How does a small protein cover an exposed hydrophobic patch while also satisfying the charged and polar groups around it? That is the problem posed by this site on a CbrC family protein from Planctomycetia, where a helix presents phenylalanine, methionine and valine close to lysine, aspartate and arginine. All structures and outcomes here are computational predictions, not measurements.

Target sequence: MGTIFRYIDDSILPHYVEKEKHCQVCEQEKPQYQIYIDIEFEDSVEQYFSACAECIRKIPLRYFSPKDDEGIIQQLVNQHHPKGTKSASQRFAMMVNICDEYRRTPRLPNFIQHDDWPHCCGDFAEFIGDAGETFFGPYHEFEWWGPENDGALEYGLEGMIGGEDRVSLFRCLACEKKYWTFQCT

Starting minibinder, 92 residues: MYVAKIKYGENNELNAEVEANSLEEAIEKAKEKIREFFEKRGRSTSDLIQMVLFDEEENAYIVGFMFAKDYYESDDPEKVPLIEVTIRELGQ

Modelled complex:
Amino acid sequence: MGTIFRYIDDSILPHYVEKEKHCQVCEQEKPQYQIYIDIEFEDSVEQYFSACAECIRKIPLRYFSPKDDEGIIQQLVNQHHPKGTKSASQRFAMMVNICDEYRRTPRLPNFIQHDDWPHCCGDFAEFIGDAGETFFGPYHEFEWWGPENDGALEYGLEGMIGGEDRVSLFRCLACEKKYWTFQCT
Amino acid sequence: MYVAKIKYGENNELNAEVEANSLEEAIEKAKEKIREFFEKRGRSTSDLIQMVLFDEEENAYIVGFMFAKDYYESDDPEKVPLIEVTIRELGQ
């Protein structure tokens, strides 16, 4: 579990820092990450394109756009914490906790078509890098995360390395099961 | 047809019911009742966090709302005040 972002491994995070030197929120020279937000106040919408981790934590949750995550988060909490083991209030607090962390996570994985973040054991998995770029194997323990009939499966994880699009790798925070994703145009 | 029942407070300070033609409309009507209740009492609802849960045993949607300030300031998630909206389709 990452100490800066729950769903991003600390060791790979420095490889994904934005080029800008100044945080667009606090204006200090700090490592910055790209985020997608909608801010409405008065008669305008303000978008933050690059912010440091501290400012990302301070941005109110309502400014982070939903990523069709509520259905996934509901499934994670309900399947991992069946009724009778947790109260409705506890389950909602767990859902809010996951939502708060997930929506603040910089979208570093190569999700060209849509967000498809691997999830298991009641939480989202940790992004641990891109194969052949920020993670250099071994690759044999990684399972495909995506449609069963996807063309990427014909080539396999290693067959997709070095192409136009990145092979993104993940690890479950609880059971350490490993996943790979691939998306292209 | 959907019926949404809104509950808030230890003494049911908010206890209302609305009808709608869809789940989405039921949620929006419930949000309007919640807004009216809190704005009348001087509290903006612009920082409400919303999450949706389907309860299979009750065959109902449960939509929870929490004020972000209450959530972030709480040491105990169970003690965060929850505005609970239970939504059923008529004939259930």

In the starting model, the binder's third strand lays I49, M51 and L53 across the target's F92, M95 and V96, with I62 and M66 joining from its fourth strand. Its second helix brings Y71 and Y72 to the target's N97, D100 and R104, and its D55 pairs with target K83. Each variant is built on the best design so far, the incumbent, and compared with it.

Y72R, in the binder's second helix, is predicted to diminish binding. The tyrosine rests on target D100 and hydrogen-bonds to both D100 and R104, whereas the arginine variant cannot be placed reliably. Arginine might suit the aspartate alone, but it probably fares poorly beside the target's own arginine. The starting design remains the incumbent.

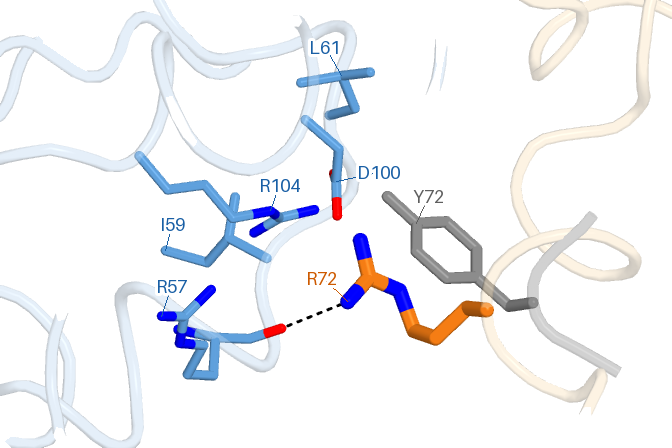
Y72R near target L61, D100 and R104, with the old side chain gray, the new one orange and target residues blue. Here and below, any dashes link polar atoms that lie close in one sampled model; the text counts only contacts that most of the models share.

With V52K, on the third strand, the modelled interface improves greatly. Valine only grazes target E70, Q74 and M95, and lysine only grazes E70, so direct contact explains little. Elsewhere, the binder's F54 gains a backbone hydrogen bond to target Q74, its M66 meets target S89, and its Y71 bonds to the backbone of target N97. The binder may simply sit better as a whole. K52 is carried forward.

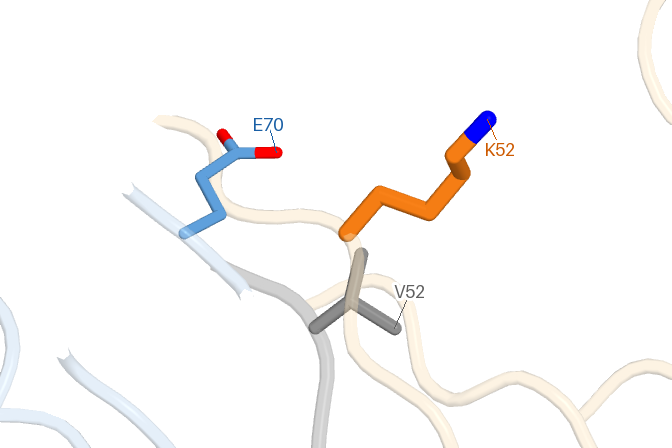
V52K beside target E70.

The loop swap P77I underperforms in silico. Proline lies against target Q90, while isoleucine contacts A93 instead. The loop may need the Q90 contact, or the backbone restraint that proline's ring supplies, and P77 stays.

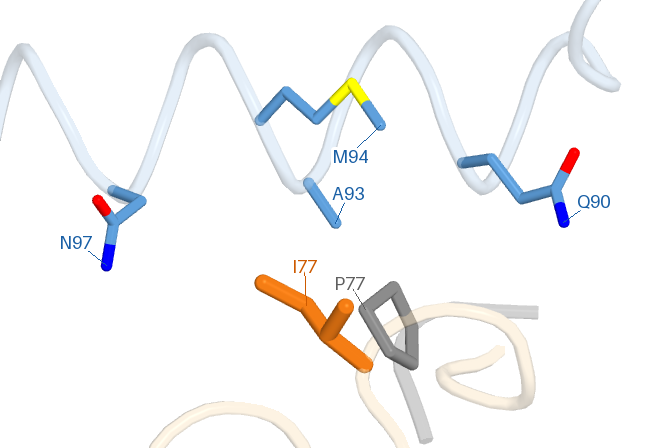
P77I with target Q90, A93, M94 and N97.

V80A, in the same loop, leaves the prediction essentially unchanged. Either residue hydrogen-bonds to target S89 through its backbone, which plausibly makes the shorter side chain tolerable. Binder E78 picks up contacts with target S89 and A93, while binder M66 loses its contact with S89. The incumbent keeps its valine.

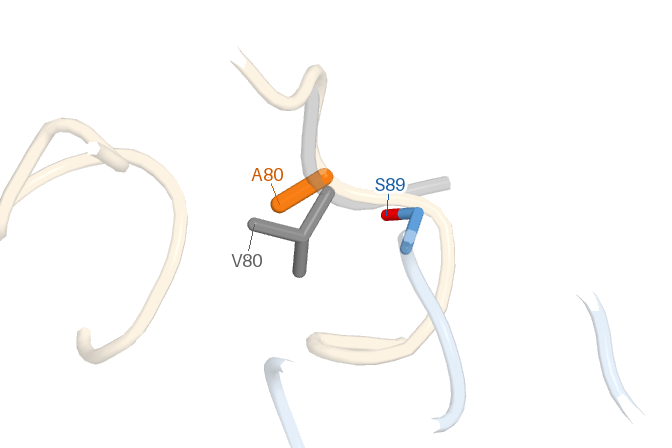
V80A next to target S89.

Q50A, on the third strand, comes out far behind in the prediction and is dropped. Neither glutamine nor alanine does more than brush target E70, so the cause looks indirect. The binder's M66 and L82 lose their packing against target S89 and A88, respectively, and its Y71 loses the bond to the target's N97 backbone. Perhaps Q50 supports the shape that presents those residues.

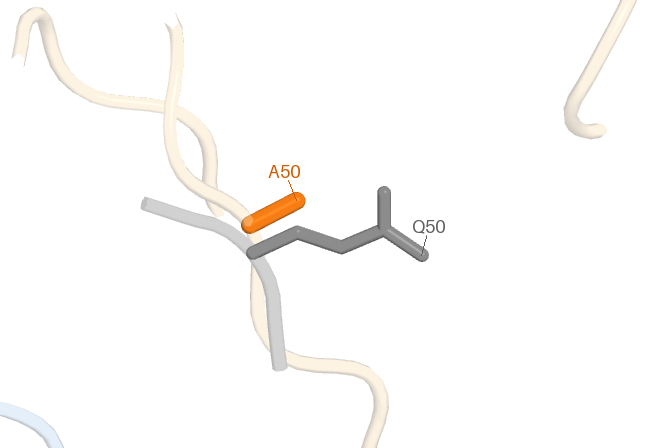
Q50A, with no target residue near enough to be drawn.

Together, F54Y on the third strand and V80I in the loop are predicted to boost binding. Both positions keep their backbone hydrogen bonds, to target Q74 and S89 respectively. The binder's L53 and I62 regain packing against target F92, while some contacts with target E70, S89 and N97 fall away. Better burial of the F92 ring could account for the gain, though neither swap can be credited alone. Both enter the incumbent.

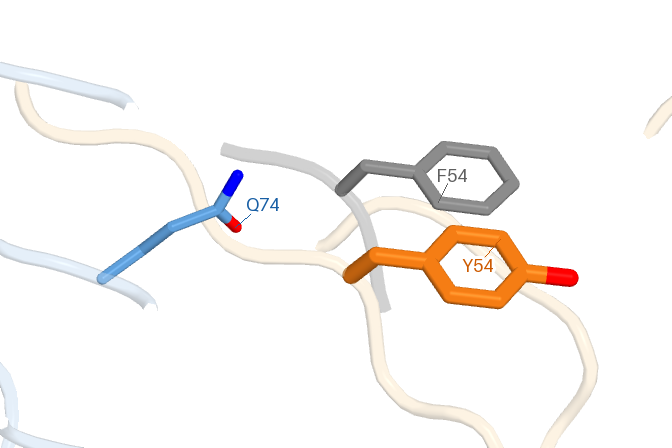
F54Y alongside target Q74.

Pairing Y71F in the second helix with L82F in a loop makes no appreciable difference in silico. Without its hydroxyl, binder residue 71 loses the hydrogen bond to target N97 but still lies against A93, V96 and N97. The larger residue 82 adds target S89 to its contacts with A88 and F92, while the binder's I62 leaves F92 and its I80 loses the bond to S89. Gains and losses may cancel, and neither swap is kept.

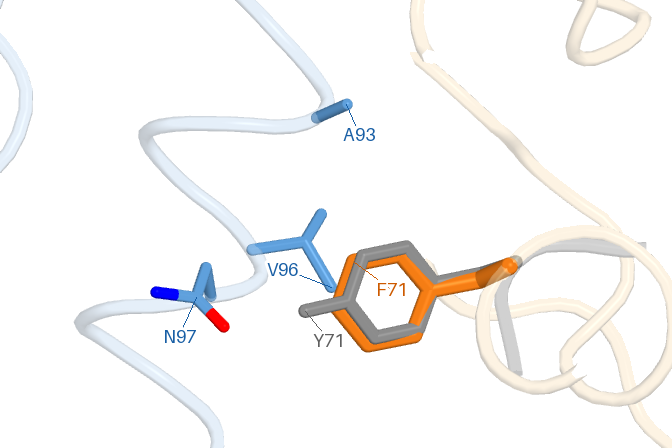
Y71F against target A93, V96 and N97.

M51L, on the third strand, comes out level with the incumbent and is not adopted. Leucine covers target F92, M95, V96 and C99 as methionine does, trading I73 for E70. The binder's K52 and Y54 lose their backbone hydrogen bonds to the target, but similar coverage of the hydrophobic patch seems enough to hold the prediction steady.

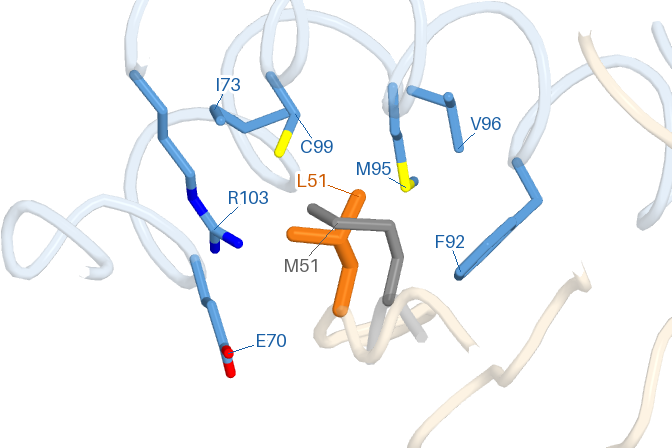
M51L among target E70, I73, F92, M95, V96 and C99.

When M51A is combined with M66Y on the fourth strand, the modelled interface deteriorates sharply. Alanine scarcely reaches target F92 and V96, and the tyrosine lies on V96 where methionine had covered S89, F92 and A93. Both swaps thus withdraw packing from target F92, a likely cost, although their shares cannot be separated here. The pair is discarded.

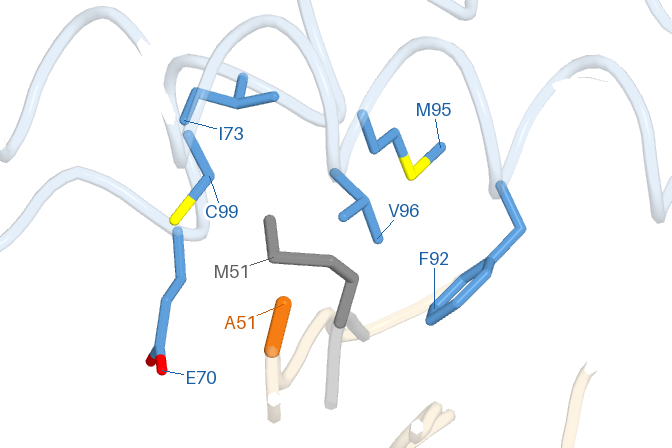
M51A facing target I73, F92, M95, V96 and C99.

I49W, on the third strand, is predicted to impair binding severely. Isoleucine touches target L61 and V96. Tryptophan keeps both, adds Y63 and F64, and hydrogen-bonds to the backbone of R62. However, the binder's L53 and I62 come off target F92, and its M66 comes off S89. The bulky indole appears to win local contacts at the expense of the sheet's overall fit, so I49 stays.

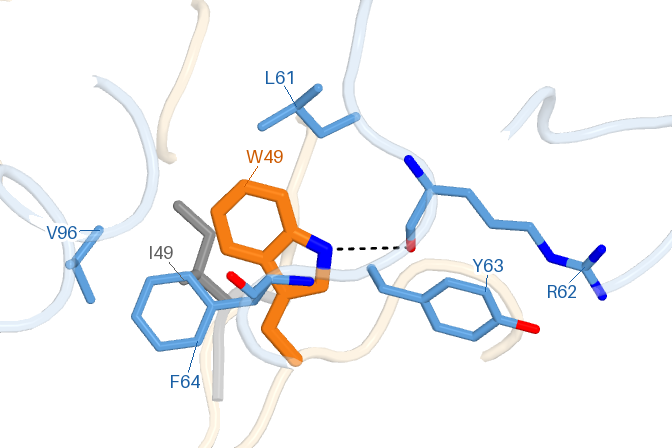
I49W with target L61, R62, Y63, F64 and V96.

Y72K falls well behind in the prediction and is set aside. The tyrosine's packing and its hydrogen bonds to target D100 and R104 disappear, and the lysine puts a positive charge close to R104. As with arginine here, the likely lesson is that a neutral hydroxyl, able to both donate and accept hydrogen bonds, suits this oppositely charged pair better than a cation does.

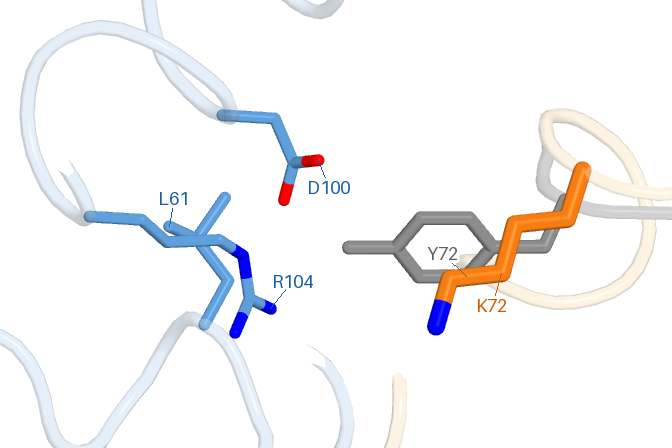
Y72K near target L61, D100 and R104.

M51Q outperforms the incumbent in silico and is carried forward. Glutamine still lies against target F92, M95 and V96 but gives up I73 and C99. The binder also loses the backbone bond from its K52 to target E70 and the packing of its L53 against Q74. These contacts do not explain the gain. Possibly glutamine is long enough to cover the patch while its amide is more comfortable in partial contact with water.

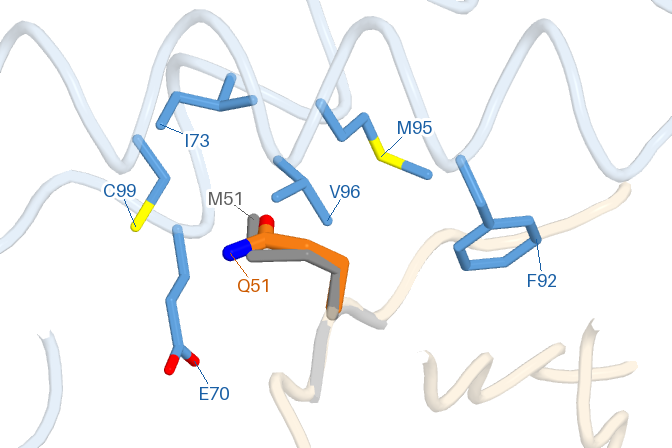
M51Q among target I73, F92, M95, V96 and C99.

Shortening that residue with Q51A is predicted to diminish binding. Alanine retains target F92 and M95 but no longer reaches V96, and a salt bridge gained between binder E57 and target K83 evidently does not compensate. Methionine, leucine and glutamine all reach V96, suggesting that sufficient size matters more here than strict hydrophobicity. Q51 is retained.

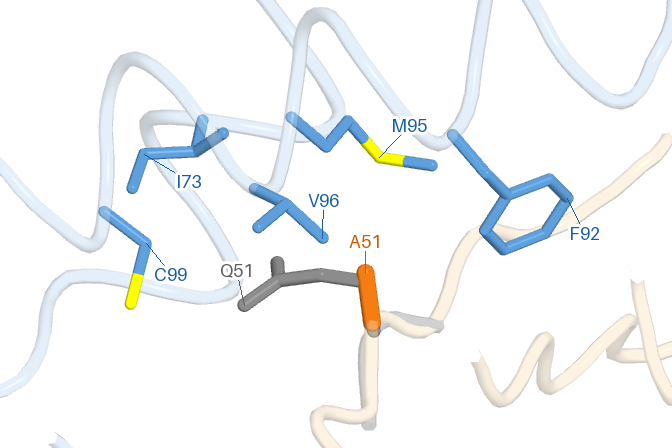
Q51A opposite target F92, M95 and V96.

The loop swap E58G underperforms badly in silico. In the incumbent, this glutamate forms a salt bridge with target K83; with glycine, the binder's position on the target becomes uncertain. Losing the charge and loosening the loop could both contribute, and E58 stays.

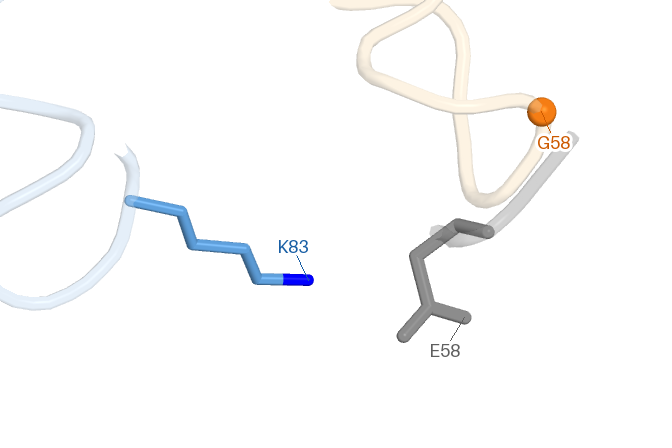
E58G beside target K83.

Y72L together with L82V is predicted to impair binding greatly. No dependable arrangement of the complex emerges, so only the old contacts can guide us. Leucine cannot make the tyrosine's hydrogen bonds to target D100 and R104, and valine has less reach toward target A88 and F92. The first loss fits the other swaps at binder position 72, but either change may contribute, and neither is kept.

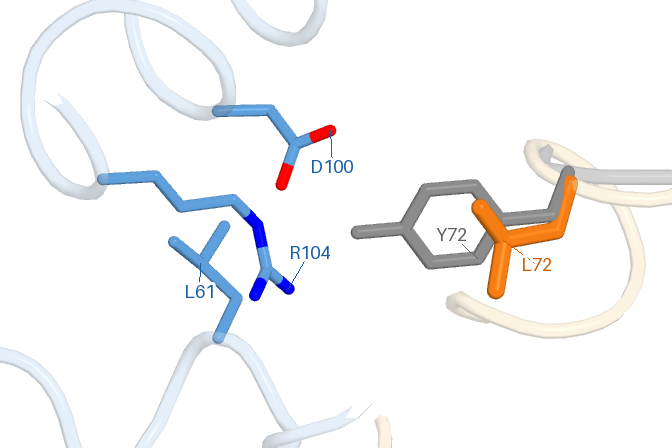
Y72L laid onto the incumbent's pose, near target L61, D100 and R104.

With D55A on the third strand and E57T in the following loop, the variant comes out far behind in the prediction. Binder D55 had rested against target K83 in a salt bridge, while E57 only skimmed that lysine. The new contacts are too uncertain to read. Removing negative charge around K83 is a plausible cause, although the two swaps are not tested separately. The incumbent stands.

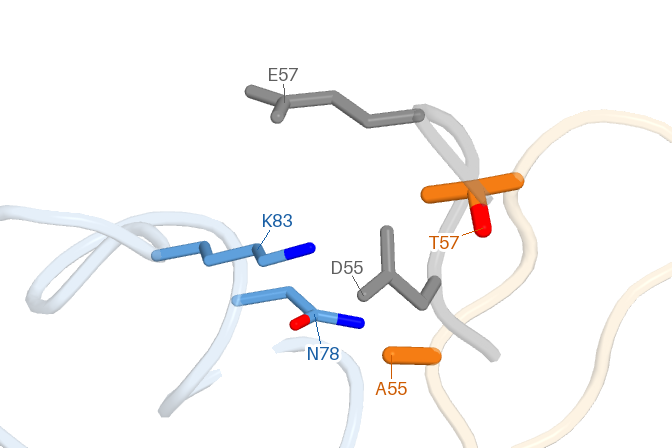
D55A and E57T laid onto the incumbent's pose, with target N78 and K83.

The best design overall carries M51Q, V52K, F54Y and V80I. It comes out far ahead of the start in the prediction, and its interface is modelled with confidence.

Final sequence: MYVAKIKYGENNELNAEVEANSLEEAIEKAKEKIREFFEKRGRSTSDLIQQKLYDEEENAYIVGFMFAKDYYESDDPEKIPLIEVTIRELGQ

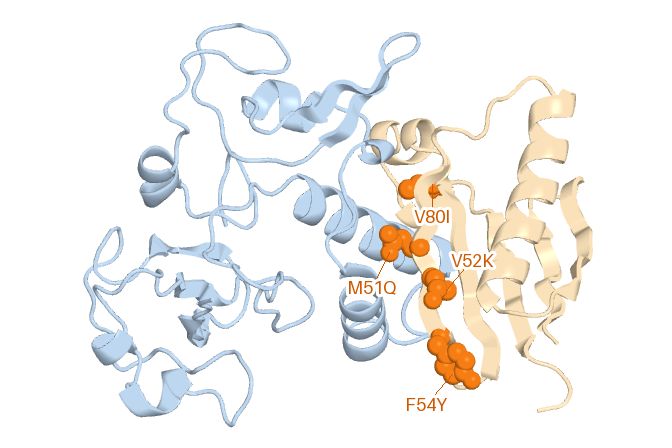
The whole final complex, with the target pale blue, the binder pale orange and the side chains that differ from the start as orange spheres.

The predictions favor a binder that fits closely over the target's F92, M95 and V96. Medium-sized hydrophobic side chains at binder I49, L53, I62, M66 and L82 supply that cover. Binder position 51 needs enough length to reach target V96: glutamine does best, methionine and leucine serve, and alanine falls short. On the same strand, lysine is favored at 52 and glutamine at 50 despite little direct side-chain contact. Binder Y54 and I80, favored as a pair, bond through their backbones to target N78 and S89 in the final model.

Around the rim, the predictions favor acidic residues at binder 55 and 58 facing target K83, proline at 77 against target Q90, and tyrosine at 72 bridging target D100 and R104. An aromatic ring at binder 71 covers target V96 and N97, and its hydroxyl may be dispensable. The changes to avoid are a positive charge at binder 72, tryptophan's bulk at 49, stripping the acids near target K83, and swaps that pull several side chains away from target F92.